Designing an antibody against a bacterial acyl carrier protein

The target is a bacterial acyl carrier protein, from a family of small proteins that carry growing acyl chains between enzymes.

Target sequence: MGEKNFEQIKKEIKSMISEIIEVSESKLTEDARFVEDLDVDSMRALEIVASIEKKYKVAIPEDQIRTLRSLKNIYDLLEKSIKK

Starting antibody Fv: VH: QVQLVQSGAEVKKPGASVKVSCKASGYNFTKLNIHWVRQAPGQGLEWMGRIYPKSDVIKYAPRLQDRVTMTRDTSTSTVYMELSSLRSEDTAVYYCARDAEESALAYWGQGTTVTVSS VL: DVVMTQSPLSLPVTLGQPASISCKSSQSLIDFYGIQTLHWFQQRPGQSPRRLIYKVSNRDSGVPDRFSGSGSGTDFTLKISRVEAEDVGVYYCMQSLQTPFTFGQGTRLEIK

This is the structural model for those sequences.
């Protein structure tokens, strides 16, 4: 149940982030770094964080925001936060 | 052992195009950015752009974006840089350089001399 | 574009003596992640550039410990504690904070 639900959450996150950073989902691989590999500027990186906080009703501490460099990092953070 | 091997020297006339190749070996080709940097004779270094081979995401230097095209062929682990509408000012050594996992431009190719003369 | 200014542009040094190269950026090089995005390269005569130091102070593998980097924000320094003949060449700082990546004009180190 939790594993199936989280796989759906990952798909939703990927789609949302793809729209925010204007990079197609096929180019947005889990390990690709937003800034270094996908040419995302810092304003878009902040928008990613804000959108996740709003959609999943989570508060991400400022020191953890700086660790969110890729989809993988975001998935790892949310998996921990959502699985309560 | 990481190696970046570039194609040989080219002599071109103004208005032509040149395509330089950079063949990568010794690592997972698609994982790390490859950049192009050029150096005119007796001058400093100019960053031209980069390509992320896994996703084919490219960023060009604005000064060159109208004339430069970067591509890759994952089956041969090769990136290409093509510069069109060549001018004498494009005479330079062209380098490819690869990132390390956490840092930029760690490993450099041997360079390709492009001479543009009438 | 971020402007990188090196000084001096020409640096004659006696063998065995220290050398110091300054690099100043037109804006802070601390990125979104708190990383300082300043790197140093050496180009020996007739050779490709070689990275010496990344992220201000991290020496690359195979770089002698006589090379060190320091600095913060907009002011950075490359030091060579004891110059050897093999150190002759041009040294460049580079920023990777934002595209286009930009280099300093280079510092030509020569043995006098």

The site spans helices and loops. It includes an acidic stretch at E36, D37 and D39, nonpolar side chains such as V35, L46 and I65, and the basic K27, R33, R66 and R69. Antibody residues are marked HC for heavy chain or LC for light chain, and unmarked residues belong to the target. Numbering runs sequentially along each chain. Nothing here has been assayed: every structure and every effect on binding is a model's prediction. Each trial starts from the parent, the best design so far.

Q: What happens with HC V57->S in CDR-H2 and LC F32->H in CDR-L1?

A: The design ranks far lower, and the parent stays. In the parent, HC V57 rests against K27 and L38, and LC F32 against A45, L46 and I65. Polar replacements may suit these surfaces poorly, but the variant cannot be placed reliably, so its contacts are unknown.

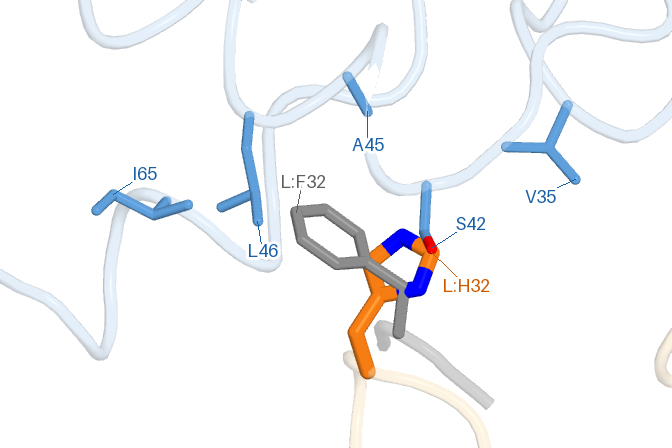
LC F32->H is overlaid on the parent's pose, with the old side chain gray, the new one orange and target V35, S42, A45, L46 and I65 blue. The close-ups each come from a single predicted structure, whose polar contacts are dashed; some don't hold up in repeat predictions, and the text doesn't count them.

Q: What about HC K59->H in CDR-H2 with LC F32->S?

A: The pair is predicted to weaken binding greatly. It removes the lysine that forms a salt bridge with D39, along with the phenyl ring on the nonpolar patch. The new binding geometry is uncertain, and either loss could matter.

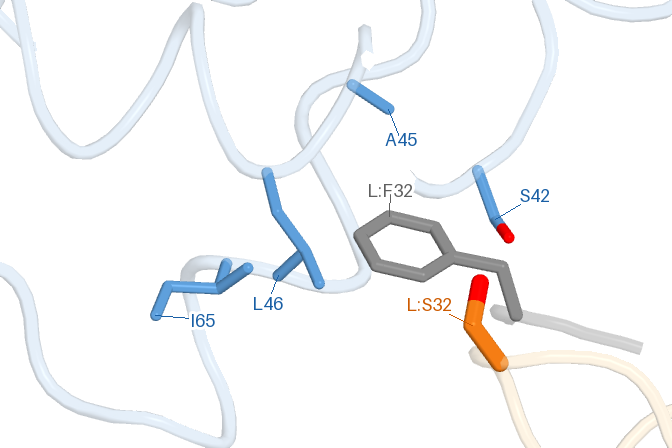
LC F32->S is overlaid on the parent's pose beside S42, A45, L46 and I65.

Q: How does HC N33->S in CDR-H1 fare?

A: It ranks far higher and becomes the parent. Asparagine hydrogen-bonds to the backbone of E36, whereas serine bonds to D37. HC R50 now lies against E36 and takes over its backbone bond, and HC Y52 gains a hydrogen bond to T29. The shorter side chain may let its neighbors settle closer.

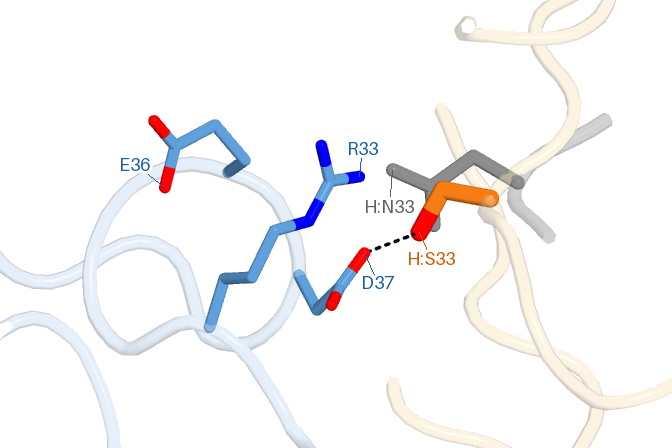
HC N33->S is shown with R33, E36 and D37.

Q: What follows from HC Y52->V in CDR-H2 and LC Y33->W in CDR-L1?

A: The predicted effect is strongly negative. HC Y52 bonds to T29 and covers A32 and D37, while LC Y33 meets V35, R66 and R69 and bonds to the L68 backbone. Valine may be too short or tryptophan too bulky, but no dependable structure emerges to tell us.

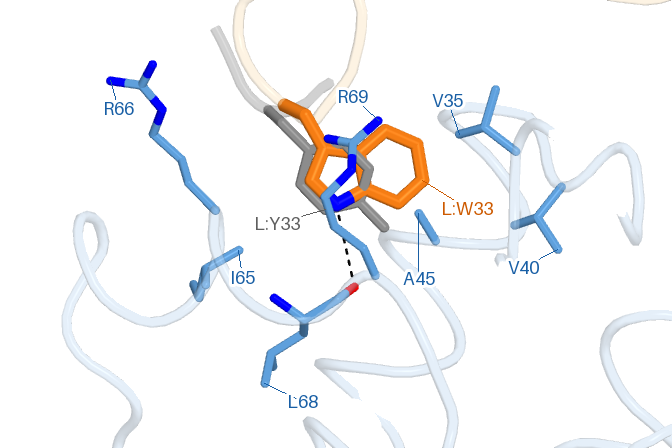
LC Y33->W appears among target residues including V35, R66, L68 and R69.

Q: Suppose HC S55->Y in CDR-H2 accompanies LC Y33->S?

A: This ranks far lower. A small serine that bonds to the K27 backbone becomes a large ring, while the light chain loses its ring against V35, R66 and R69. Crowding and a gap are both plausible, though the variant's position on the target is unresolved.

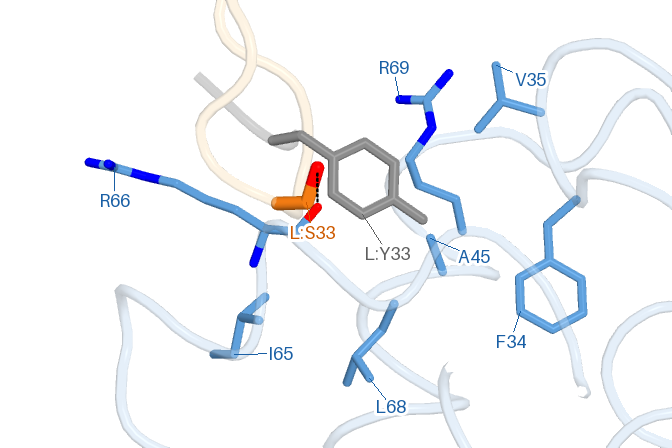
LC Y33->S is drawn with neighbors including V35, I65, R66 and R69.

Q: What do LC I35->D in CDR-L1 and LC T99->H in CDR-L3 do?

A: They are predicted to strengthen binding, and both enter the parent. Isoleucine only grazes R69, whereas aspartate forms a salt bridge with it. Histidine gives up threonine's hydrogen bond to D39, and HC K59 loses its salt bridge there. HC R50 gains a bond to the D37 backbone, and LC K55 brings a like charge near R69. The new salt bridge may outweigh the costs, but this trial does not separate the substitutions.

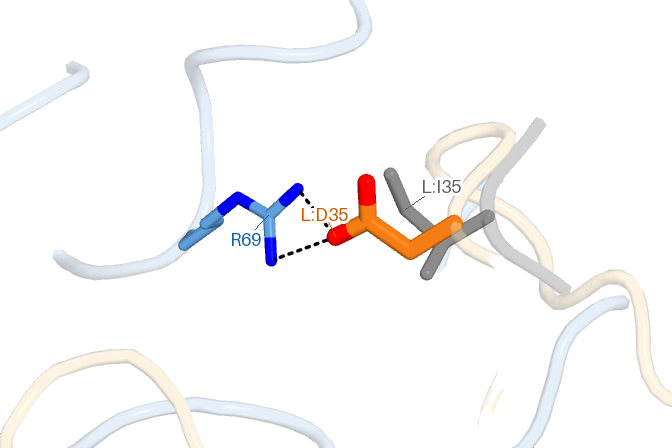
LC I35->D is shown beside R69.

Q: And LC D31->T with LC D35->V, both in CDR-L1?

A: The design ranks lower. LC position 31 has no lasting target contact before or after, while valine at LC position 35 merely brushes R69. The lost salt bridge is the likelier cause, although both substitutions remove negative charge from the loop.

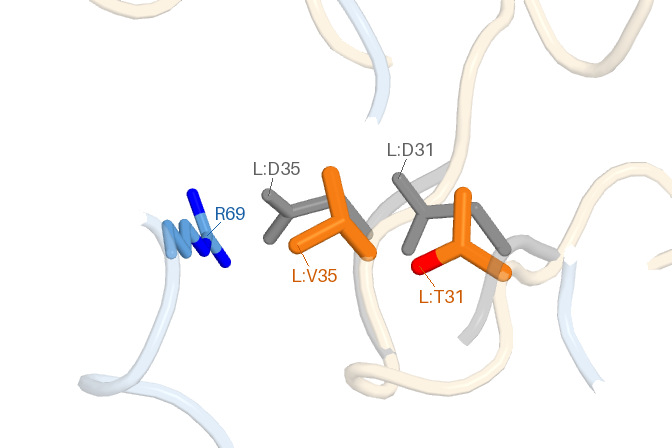
LC D35->V and LC D31->T are shown with R69.

Q: What comes of HC S33->N together with HC S55->A?

A: They are predicted to destabilize the complex greatly. Asparagine bonds to both D37 and the E36 backbone, but the bonds from HC R50 to E36 and HC Y52 to T29 disappear. Alanine still touches K27 but has no hydroxyl for its backbone. A local gain appears to be outweighed by losses nearby.

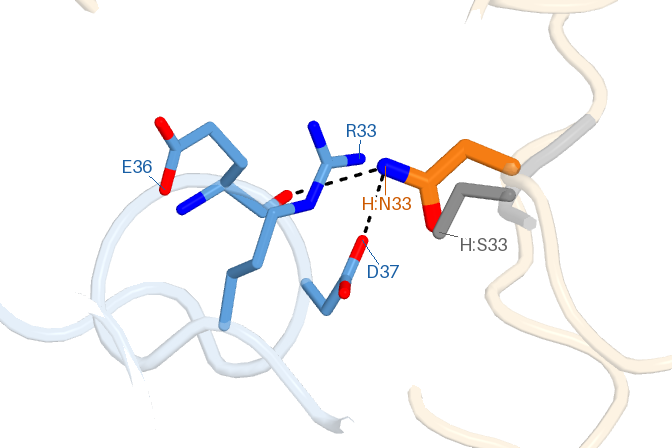
HC S33->N appears with R33, E36 and D37.

Q: How does HC K59->H behave alone?

A: It ranks lower. In this parent the lysine lies against D39 without a salt bridge, and histidine hardly reaches it. LC H99 gains a hydrogen bond to D39, yet lysine's length and positive charge seem to suit this acidic spot better.

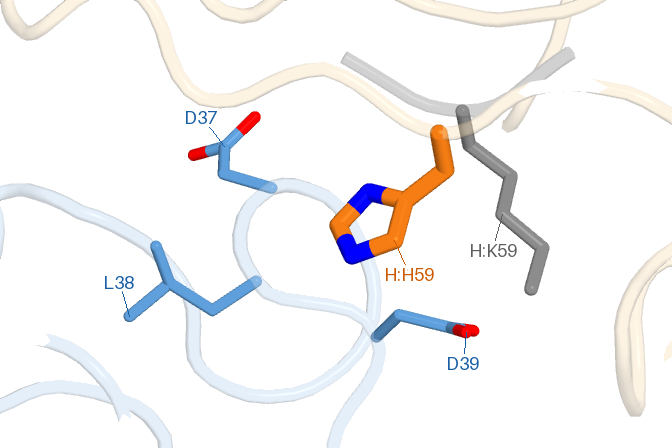
HC K59->H is drawn beside D37, L38 and D39.

Q: What about HC V57->I with HC E102->D in CDR-H3?

A: The predicted effect is about neutral, and the parent stays. Isoleucine keeps the contact with K27 but loses L38, and the HC D56 backbone lets go of K27. Aspartate skims R33, where glutamate has no persistent contact. Both substitutions preserve side-chain character, which may explain the tolerance.

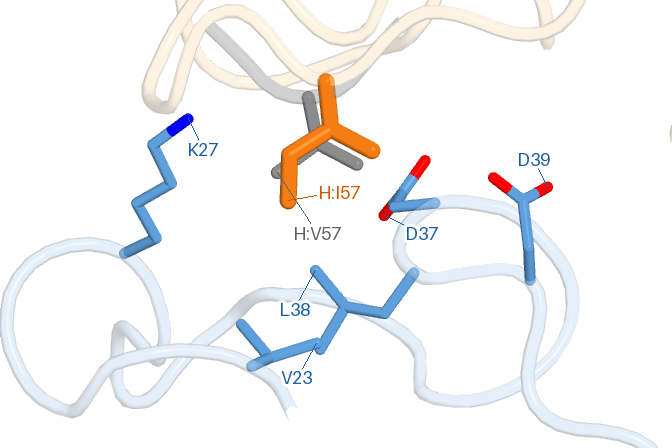
HC V57->I is shown with neighbors including K27 and L38.

Q: Where do HC A100->D in CDR-H3 and LC F32->K lead?

A: They are predicted to weaken binding greatly. The backbone bonds from HC positions 100 and 101 to R33 vanish. Lysine retains the phenylalanine's contacts with S42 and L46 but loses A45 and I65. A new salt bridge from LC D35 to R66 does not rescue the design. The disturbed loop, a charge on the nonpolar patch, or both may be responsible.

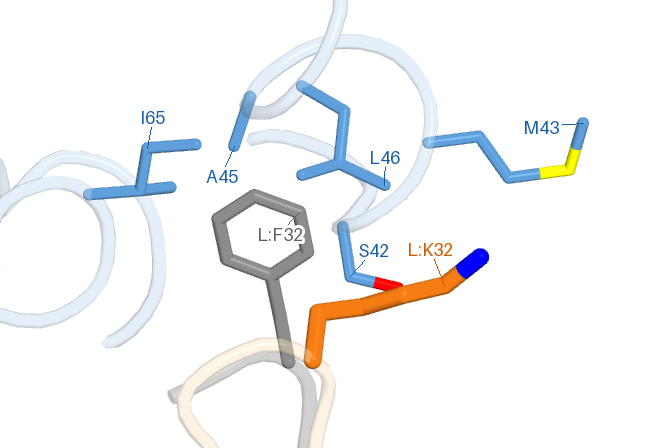
LC F32->K appears with S42, M43, A45, L46 and I65.

Q: What does LC F32->V do by itself?

A: It ranks about level, and the parent keeps phenylalanine. Like lysine, valine touches S42 and L46 and misses A45 and I65. Losing those contacts therefore seems tolerable, at least when the side chain stays nonpolar.

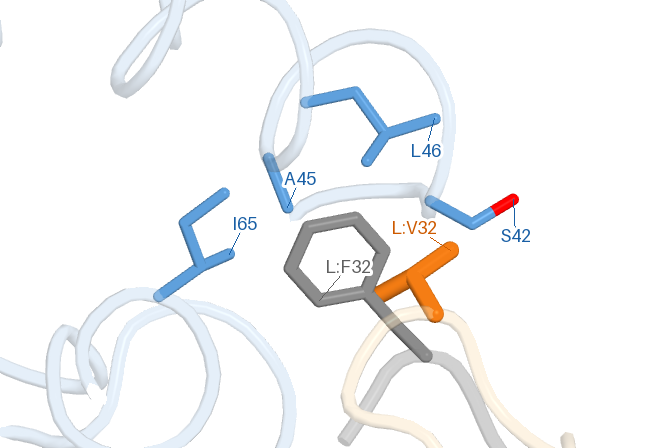
LC F32->V is drawn with S42, A45, L46 and I65.

Q: How does the complex respond to LC Y33->Q?

A: The predicted effect is negative. Glutamine stays against R66 and R69 and adds hydrogen bonds to both, but loses tyrosine's contact with V35. Extra polar bonds apparently cannot replace the ring's broad surface.

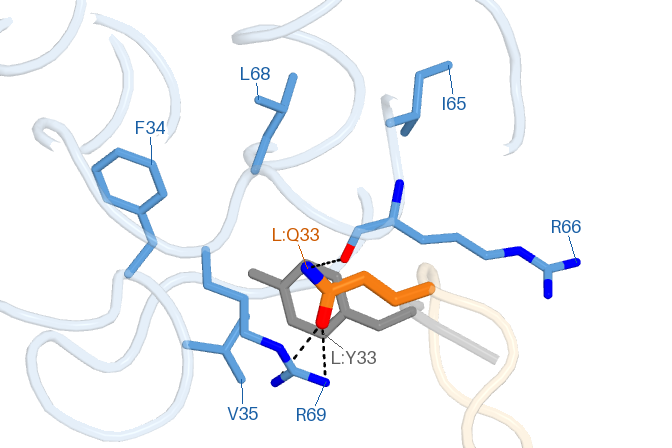
LC Y33->Q is shown among residues including V35, R66 and R69.

Q: And LC Y33->L?

A: This is predicted to weaken binding. Leucine keeps contact with R66 and R69 but loses V35 and the backbone bond to R66, while LC F32 trades I65 for V35. Since polar and nonpolar replacements both fall short, tyrosine's shape and reach probably matter.

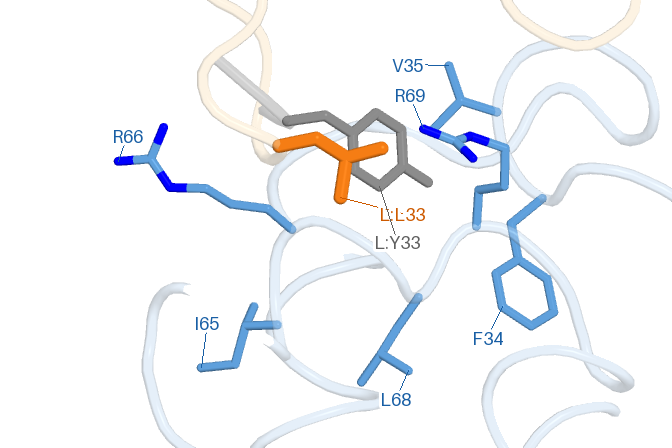
LC Y33->L appears with neighbors including V35, I65, R66 and R69.

Q: What is the effect of HC S55->E?

A: The design ranks far lower. Glutamate lies against K27 and T29 but forms no salt bridge and loses serine's bond to the K27 backbone. HC D56 and HC V57 also lose their hold on K27. This position seems to need a short hydrogen-bond donor more than an opposite charge.

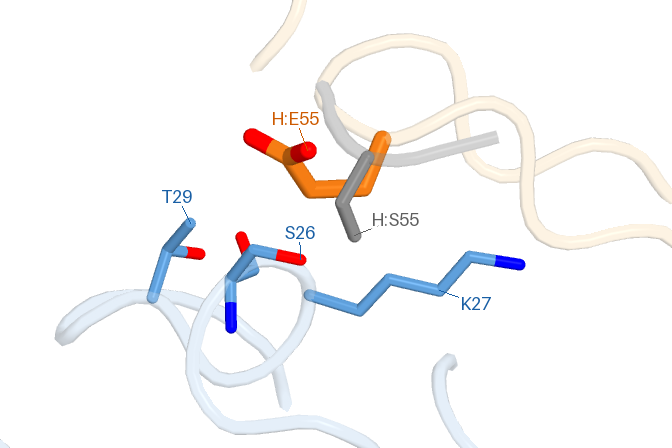
HC S55->E is drawn beside S26, K27 and T29.

Q: What happens with HC Y52->H?

A: It is predicted to destabilize the complex greatly. Histidine still covers A32 and D37 but lacks tyrosine's bond to T29, and the bonds from HC S55 and HC D56 to K27 go too. The tyrosine hydroxyl may help hold the whole loop in place.

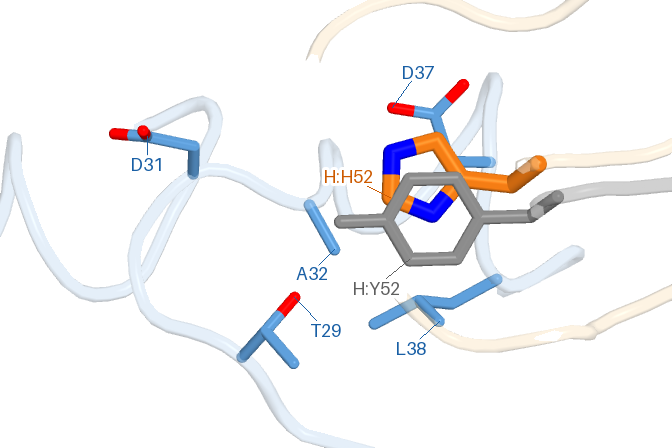
HC Y52->H is shown with T29, D31, A32, D37 and L38.

The best design overall carries HC N33->S, LC I35->D and LC T99->H. It ranks far higher than the start, and its interface is predicted with moderate confidence.

Final design: VH: QVQLVQSGAEVKKPGASVKVSCKASGYNFTKLSIHWVRQAPGQGLEWMGRIYPKSDVIKYAPRLQDRVTMTRDTSTSTVYMELSSLRSEDTAVYYCARDAEESALAYWGQGTTVTVSS VL: DVVMTQSPLSLPVTLGQPASISCKSSQSLIDFYGDQTLHWFQQRPGQSPRRLIYKVSNRDSGVPDRFSGSGSGTDFTLKISRVEAEDVGVYYCMQSLQHPFTFGQGTRLEIK

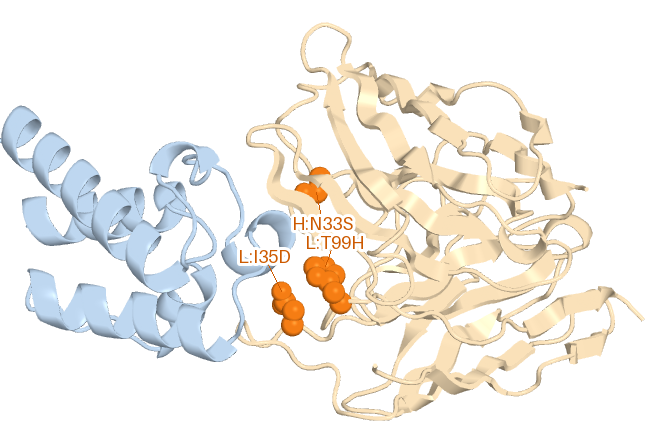
The final complex shows the target in pale blue and the binder in pale orange, with side chains that differ from the start as orange spheres.

So what does this target want from a binder? On the heavy chain, the predictions favor a closely fitted hydrogen-bond network: a small serine at HC position 33 for D37, tyrosine at HC position 52 for T29, and serine at HC position 55 for the K27 backbone. Long basic side chains, HC R50 and HC K59, face the acidic stretch. HC D99 and the backbone of HC A100 and HC E101 hold R33, although their contributions are not tested separately.

On the light chain, the predictions favor a nonpolar residue at LC position 32, where phenylalanine and valine do about equally well, and tyrosine at LC position 33 to span V35, R66 and R69. They also favor aspartate at LC position 35 opposite R69, on the evidence of paired substitutions. They argue against replacing either tyrosine, enlarging HC S55 or putting histidine in place of HC K59. Less certainly, they disfavor polar or charged residues at LC position 32 and aspartate at HC position 100.